Designing an antibody against ribosomal protein uL13

The surface covered by this antibody Fv lies on archaeal large ribosomal subunit protein uL13 and spans several helices, the first strand and nearby loops. All structures and outcomes here come from computed models, so every binding label is a prediction rather than a measurement.

Target sequence: MIIIDATDLIAGRLASWVAKLALEGETIRIVNAEKTVISGRRNSTIKEFVKRINRGNALAGPFHPKRADRILKRIIRGMIPYKKERGAKAFKRIKTYLGVPSELKDKAKTIKEFQLNNSNIQRYITLQDLSRQLGGRA

Starting design: VH: QVQLQESGPGLVQPSQSLSITCTVSGFSLTDVRVHWVRQSPGKGLEWLGVIHEFDIASYNAAFISRLSISKDNSKSQVFFKMNSLQTNDTAIYFCVREDKDTKAFEYWGQGTLVTVSA VL: DVLMTQTPLSLPVSLGDQASISCRSSQTLNLDGPYDTFEWYLQKPGQSPKLLIYKVSNRASGVPDRFSGSGSGTDFTLKISRVEAADLGVYYCFQKLGSTYTFGGGTKLEIK

Structure prediction before any mutation:
């Protein structure tokens, strides 16, 4: 089991590595998912996610997440062949959380290589801010 | 030439913490994972955890509450810390590098004996 | 929890005999994933374990062809066709199943 503090981690890099580990059989828990960052221009990112939500059908789908932890989990799902049995099992090994659940307190670690402050990224949005823009509860 | 060497305290009192340093050579800690395995009398070999290519670890569920594994890539060192030792934690502790291709435990340190005794 | 049971615990042999060591897992090995595996290790006195067999049946580099691994599901076997003095020691089976890494309890191969 690996427990990751997603605070200020770059969502794409985190999701890619987590997908690899889950396919290898690792059990993964990601806390502070709302504090994960998406690289790129703020307004472009918001427009892209709003566009995805506006295409959905409320009764038939596709259903797009508005809550920060579910947004992160959807980004990870995009990197797993989740429609196949192996990918579906891998995806079930991953859980994301808003804040830190009491059972995981003091067990989460950052990944310094994925931190925003260890990158050349100048433009970003947090999943918390994105979720608010989508009308979700962070 | 791949080499791993453990350096530990030898003797630890019950309820104290154990710290072991694994010094590696012949490879970069950014390229491969390093595992920790112990061998106790009567219990045989037990896998404890792994430090990934990044400075973050996965643990055996039985040890996750008291075990911390970290590394310093620039020093070629992996650090093992285990809290709340008891006499049944007396064991030889190994650091082990997996093979890049097969993922098997091909490269073992010599091990360091840790005795937990009052 | 995955349990790996080796039998026998001690296997006395004469040099030149065939030896067979069994390992049973409490869970089925899933060979569909490229990351699940089953291995055999030999530990001689005063030495670290040494890899003999990986991926159930593949001999590691430098391992003589008198060693063969086989099995599937929950039951795995290591066979030694002609035991030599260099083969004496403790044999461990090992399984990686998902994120769970488990060693067997060991089998001591010794002279009668």

H: and L: mark the antibody's heavy and light chains, each numbered sequentially. Residues without a prefix belong to the target. Each variant is built on and compared with the running best, initially the starting design.

Q: H:F54 in CDR-H2 packs against W17, I111, E113 and F114, and H:I56 against I2, W17, K109 and I111. What does H:F54V + H:I56V do?

A: It underperforms badly in silico. The valines keep those partners except K109, but their smaller side chains probably cover this largely hydrophobic patch less fully.

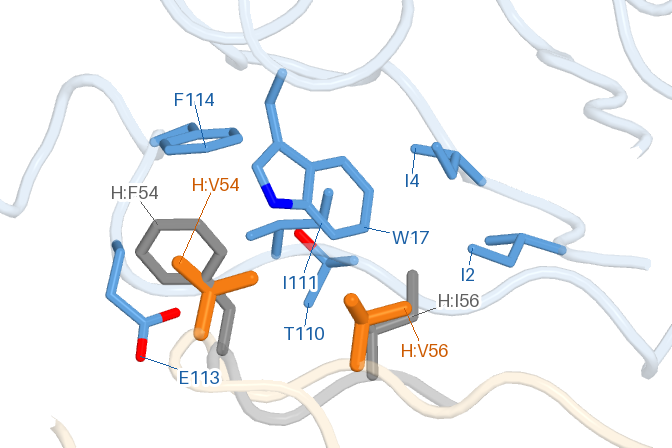
H:F54V and H:I56V near W17, I111 and F114, with old side chains gray, new ones orange and target residues blue. Only one of the repeated predictions is pictured each time, with dashes for its possible hydrogen bonds; the text follows the consensus of the predictions, so the two can differ.

Q: H:R33 in CDR-H1 forms a salt bridge with E24. L:S99 in CDR-L3 makes a backbone hydrogen bond with G25 and rests on E26. How does H:R33Q + L:S99N fare?

A: It is a much poorer predicted binder. L:N99 hydrogen-bonds to E26 and the E24 backbone, but neutral H:Q33 only grazes K20. The lost salt bridge is a likely cost.

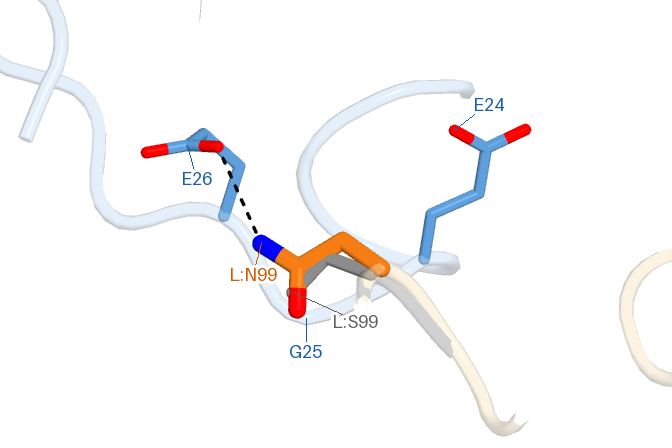
L:S99N beside E24, G25 and E26, with the old binder overlaid on the new pose.

Q: H:E53 in CDR-H2 only brushes W17 and K20, while L:S99 meets G25 and E26. What follows from H:E53R + L:S99G?

A: Predicted binding is about unchanged, and the starting design stays. H:R53 skims W17, and L:G99 keeps the bond to G25, which needs no side chain. Neither original side chain seems essential at this stage.

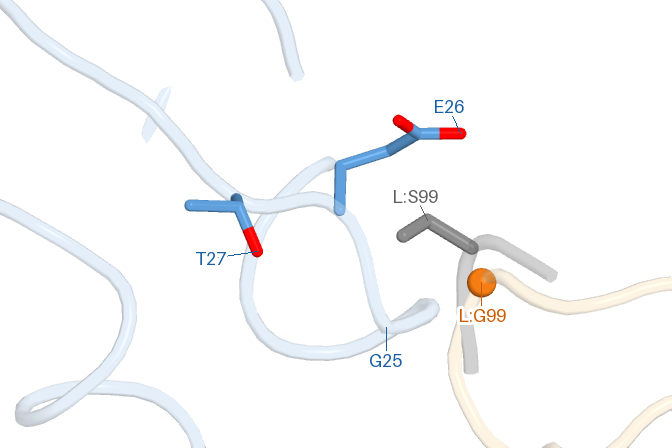
L:S99G near G25, E26 and T27.

Q: H:S58 in CDR-H2 hydrogen-bonds to E26, while L:D32 in CDR-L1 has no stable target contact. What about H:S58M + L:D32S?

A: The variant falls far behind in silico. It cannot be placed reliably on the target, so any explanation is tentative, though methionine lacks the hydroxyl that bonded to E26.

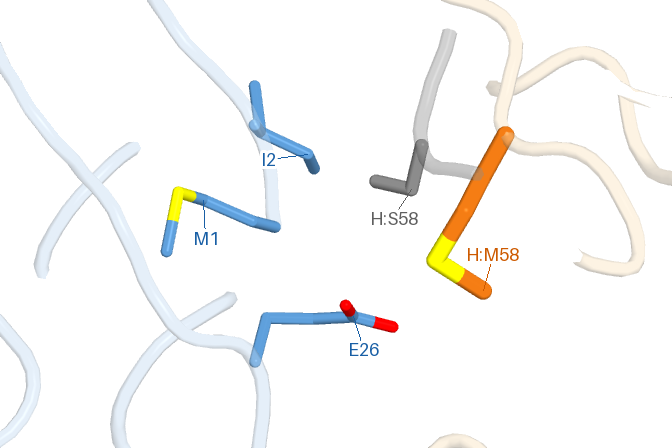
H:S58M with M1, I2 and E26.

Q: H:H52 in CDR-H2 lies against W17 and L21, and H:S58 bonds to E26. How does H:H52R + H:S58Y compare?

A: It is a far poorer predicted binder. H:R52 forms salt bridges with E24 and E26, and H:Y58 packs on I2 and bonds to E26. However, the pose shifts, position 52 leaves W17 and L21, and H:I56 loses K109 and I111. The new polar contacts apparently cannot repay the lost packing.

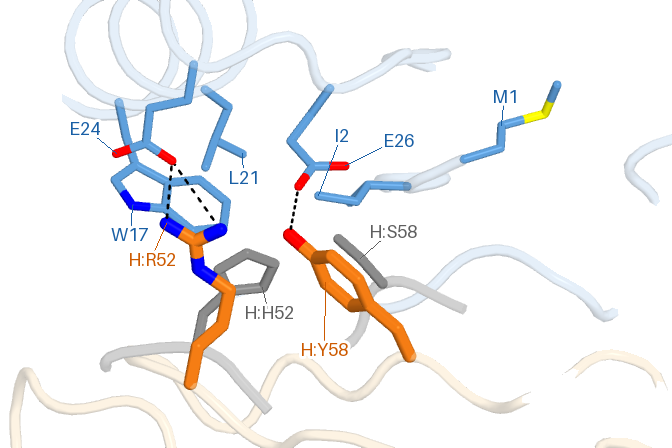
H:H52R and H:S58Y among I2, W17, L21, E24 and E26.

Q: H:H52 touches W17 and L21, and L:K96 in CDR-L3 hydrogen-bonds to the E24 backbone. What does H:H52F + L:K96F do?

A: It outperforms the starting design in silico and becomes the running best. H:F52 keeps W17 and L21 and adds I2, while L:F96 hardly reaches E24. A nonpolar ring plausibly suits this hydrophobic cluster better than histidine, although the two mutations are not tested separately.

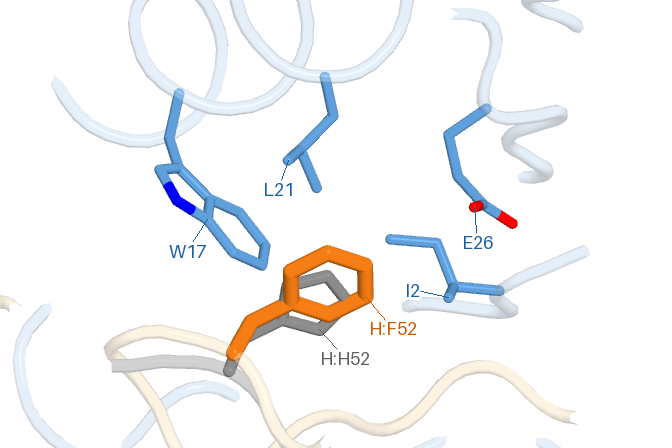
H:H52F against I2, W17, L21 and E26.

Q: H:F54 covers W17, I111, E113 and F114, and L:D36 in CDR-L1 now forms a salt bridge with R86. How does H:F54N + L:D36T fare?

A: It underperforms by a wide margin in silico. Small, polar H:N54 retains only W17, and L:T36 makes no lasting contact. Both the uncovered patch and the broken charge pair may contribute.

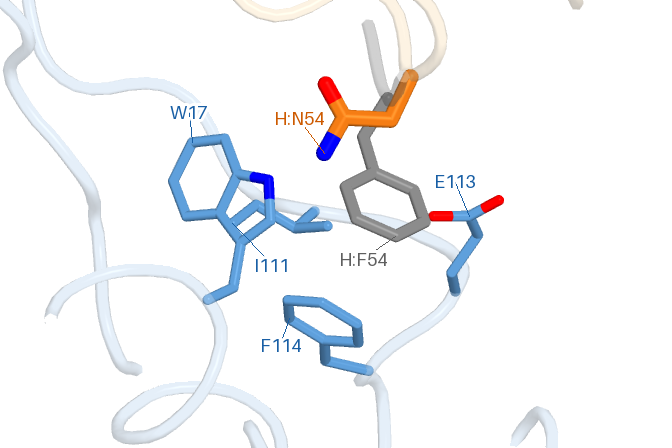
H:F54N with W17, I111, E113 and F114.

Q: In the running best, H:E53 hydrogen-bonds to W17 and pairs with K20, and H:S58 bonds to E26. What follows from H:E53T + H:S58D?

A: The result is a much poorer predicted binder with a different pose. H:T53 bonds to E24, and H:D58 pairs with K109. Threonine cannot replace the salt bridge to K20, and an aspartate near E26 may be repelled.

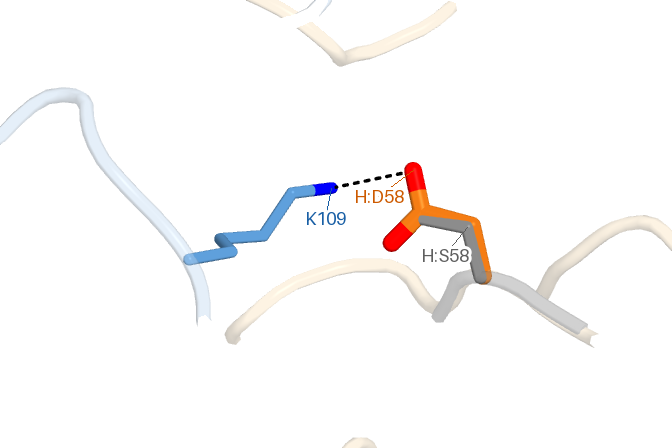
H:S58D and K109, with the old binder overlaid on the new pose.

Q: H:R33 pairs with E24 while lying near the like-charged K20, and H:I56 contacts I2, W17, K109 and I111. What about H:R33K + H:I56V?

A: These conservative mutations underperform heavily in silico. H:K33 keeps the salt bridge and H:V56 loses only K109, so the contacts hardly explain the size of the drop. Arginine's broad charged tip or isoleucine's extra carbon may matter.

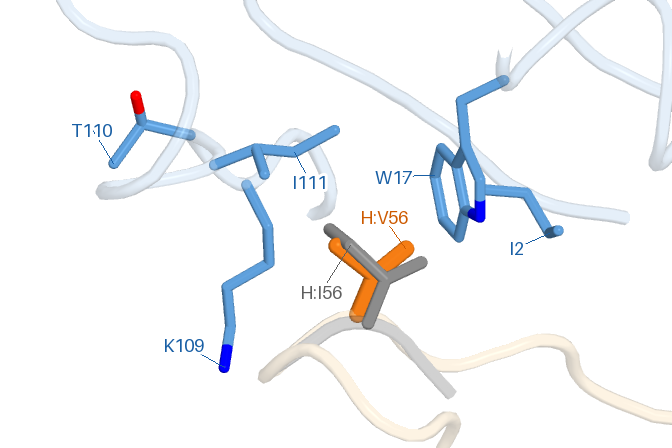
H:I56V near I2, W17, K109 and I111.

Q: H:F54 sits on W17, I111, E113 and F114, while L:G98 in CDR-L3 just grazes E24 and G25. How does H:F54Y + L:G98Y compare?

A: It is a better predicted binder, and both mutations join the running best. H:Y54 preserves the ring's contacts, while L:Y98 packs on G25 and hydrogen-bonds to R86. Filling space that glycine left open is a plausible gain, but either tyrosine could contribute.

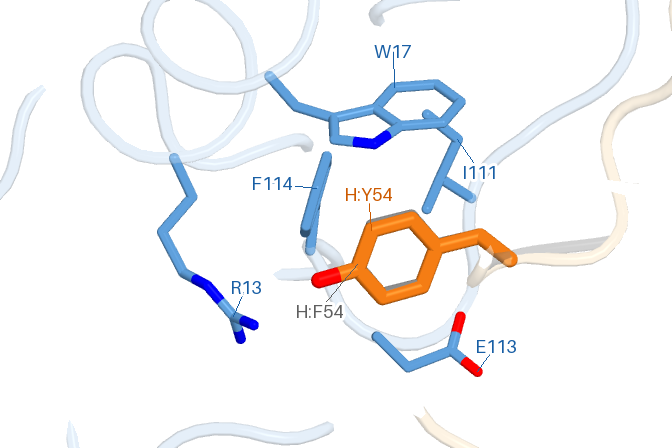
H:F54Y with R13, W17, I111, E113 and F114.

Q: H:D55 in CDR-H2 now holds K109 by a salt bridge and a backbone hydrogen bond, and L:Y98 meets G25 and R86. What does H:D55S + L:Y98D do?

A: It underperforms in silico. H:S55 has no stable contact, and L:D98 trades G25 and R86 for a salt bridge with R93. That bridge seems insufficient to offset the losses on both chains.

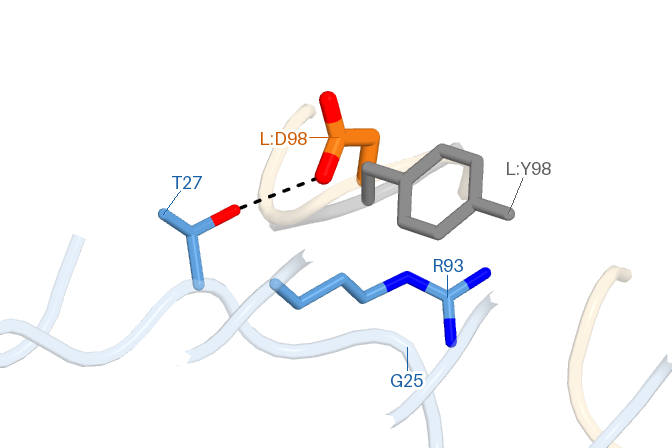
L:Y98D near G25, T27 and R93, with the old binder overlaid on the new pose.

Q: L:D32 now pairs with R86, which L:Y98 also binds while resting on G25. How does L:D32S + L:Y98D fare?

A: This is a poorer predicted binder. L:S32 loses the target, and L:D98 again turns to R93, so both links to R86 disappear. The repeated decline suggests that tyrosine suits position 98 better, though aspartate is never tried alone.

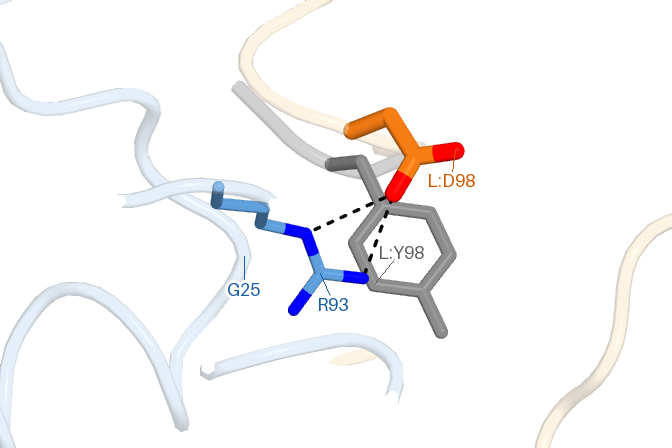
L:Y98D with G25 and R93, the old binder overlaid on the new pose.

Q: H:R33 pairs with E24 near K20, and L:F96 only skims E24. What follows from H:R33L + L:F96Y?

A: In silico, it falls far short of the running best. L:Y96 hydrogen-bonds to the E24 backbone, but H:L33 makes no lasting contact. Leucine removes any repulsion from K20, yet the salt bridge was probably worth more.

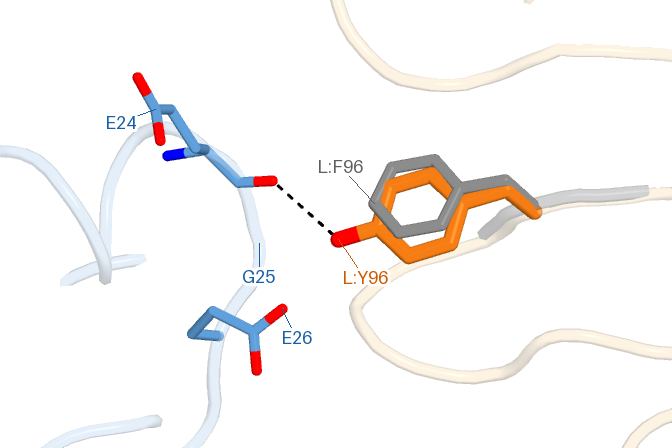
L:F96Y beside E24, G25 and E26, with the old binder overlaid on the new pose.

Q: L:Y35 in CDR-L1 packs against L23 and R86, and H:R33 pairs with E24. What about H:R33Y + L:Y35D?

A: It is a far poorer predicted binder. H:Y33 packs on and hydrogen-bonds to E24 but offers no charge, while L:D35 merely brushes L23, E24, G25 and R93. H:F52 also loses W17, suggesting that the disturbance spreads.

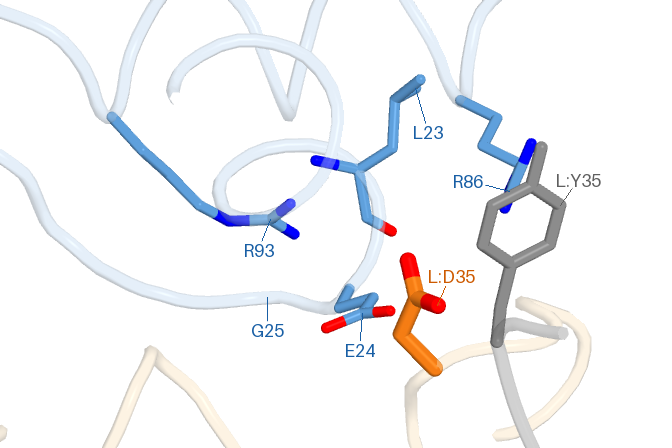
L:Y35D near L23, E24, G25, R86 and R93.

Q: H:D55 holds K109, and L:S99 now hydrogen-bonds to E24 and E26 and lies against G25 and E26. How does H:D55W + L:S99R compare?

A: The pair underperforms in silico. H:W55 leaves K109 to pack on K112 and make a backbone hydrogen bond to E113, while L:R99 forms salt bridges with E24 and E26. Losing K109 may outweigh these gains, or arginine may fit the loop less neatly.

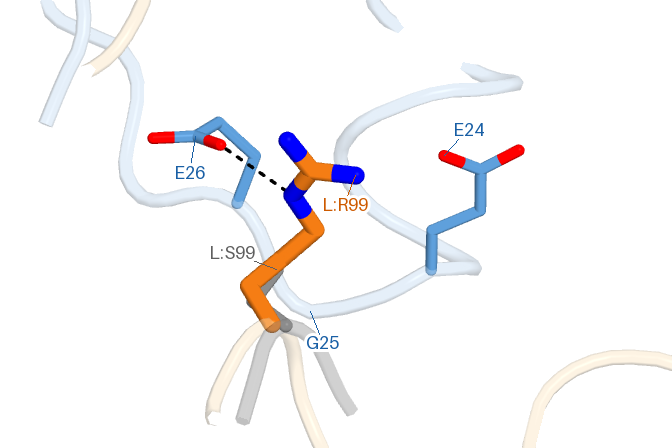
L:S99R against E24, G25 and E26.

Q: H:A57 in CDR-H2 hardly touches I2, while L:Y35 packs against L23 and R86. What does H:A57G + L:Y35E do?

A: It yields a poorer predicted binder. H:G57 only grazes M1 and I2, and L:E35 makes glancing contacts, including with L23 and R86. As with aspartate, an acid seems a poor substitute for the ring, though glycine may also loosen CDR-H2.

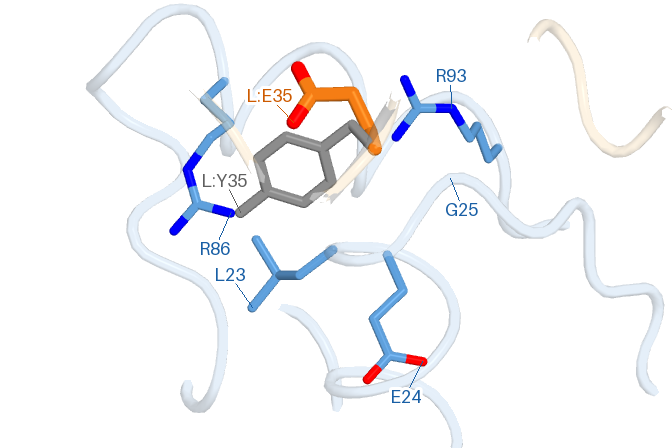
L:Y35E near L23, E24, G25, R86 and R93, with the old binder overlaid on the new pose.

The best design overall carries H:H52F + H:F54Y + L:K96F + L:G98Y. It is a better predicted binder than the starting design, and its interface is modelled with confidence.

Final design: VH: QVQLQESGPGLVQPSQSLSITCTVSGFSLTDVRVHWVRQSPGKGLEWLGVIFEYDIASYNAAFISRLSISKDNSKSQVFFKMNSLQTNDTAIYFCVREDKDTKAFEYWGQGTLVTVSA VL: DVLMTQTPLSLPVSLGDQASISCRSSQTLNLDGPYDTFEWYLQKPGQSPKLLIYKVSNRASGVPDRFSGSGSGTDFTLKISRVEAADLGVYYCFQFLYSTYTFGGGTKLEIK

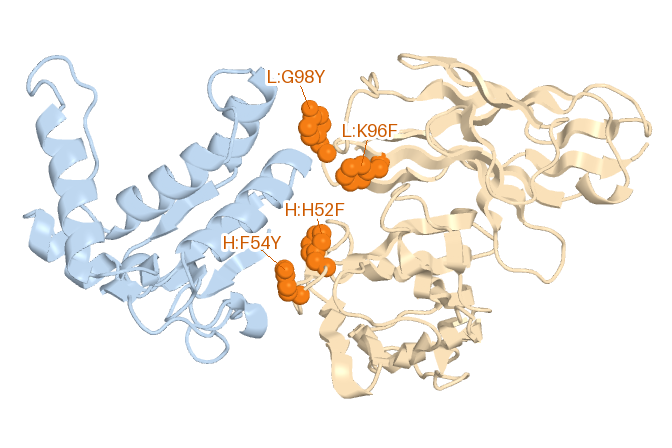
The whole final complex, with the target pale blue, the binder pale orange and side chains that differ from the start as orange spheres.

Because mutations come in pairs, what this target wants at any single position remains an inference. The predictions favor generous cover for the hydrophobic patch of I2, W17, L21, I111 and F114: phenylalanine at H:52, an aromatic ring at H:54 and isoleucine at H:56. On the light chain, they favor tyrosines at L:35 and L:98, which meet L23, G25 and R86.

Around this packing, they favor arginine at H:33 for E24, a small hydroxyl at H:58 for E26, and acids at H:55 and L:32 for K109 and R86. H:E53 pairs with K20 and L:S99 bonds along the loop from E24 to E26, although both could be replaced early on with little change.

The predictions argue against shrinking the hydrophobic side chains, replacing H:R33 even with lysine, swapping the light-chain tyrosines for acids, and adding salt bridges at the expense of established packing.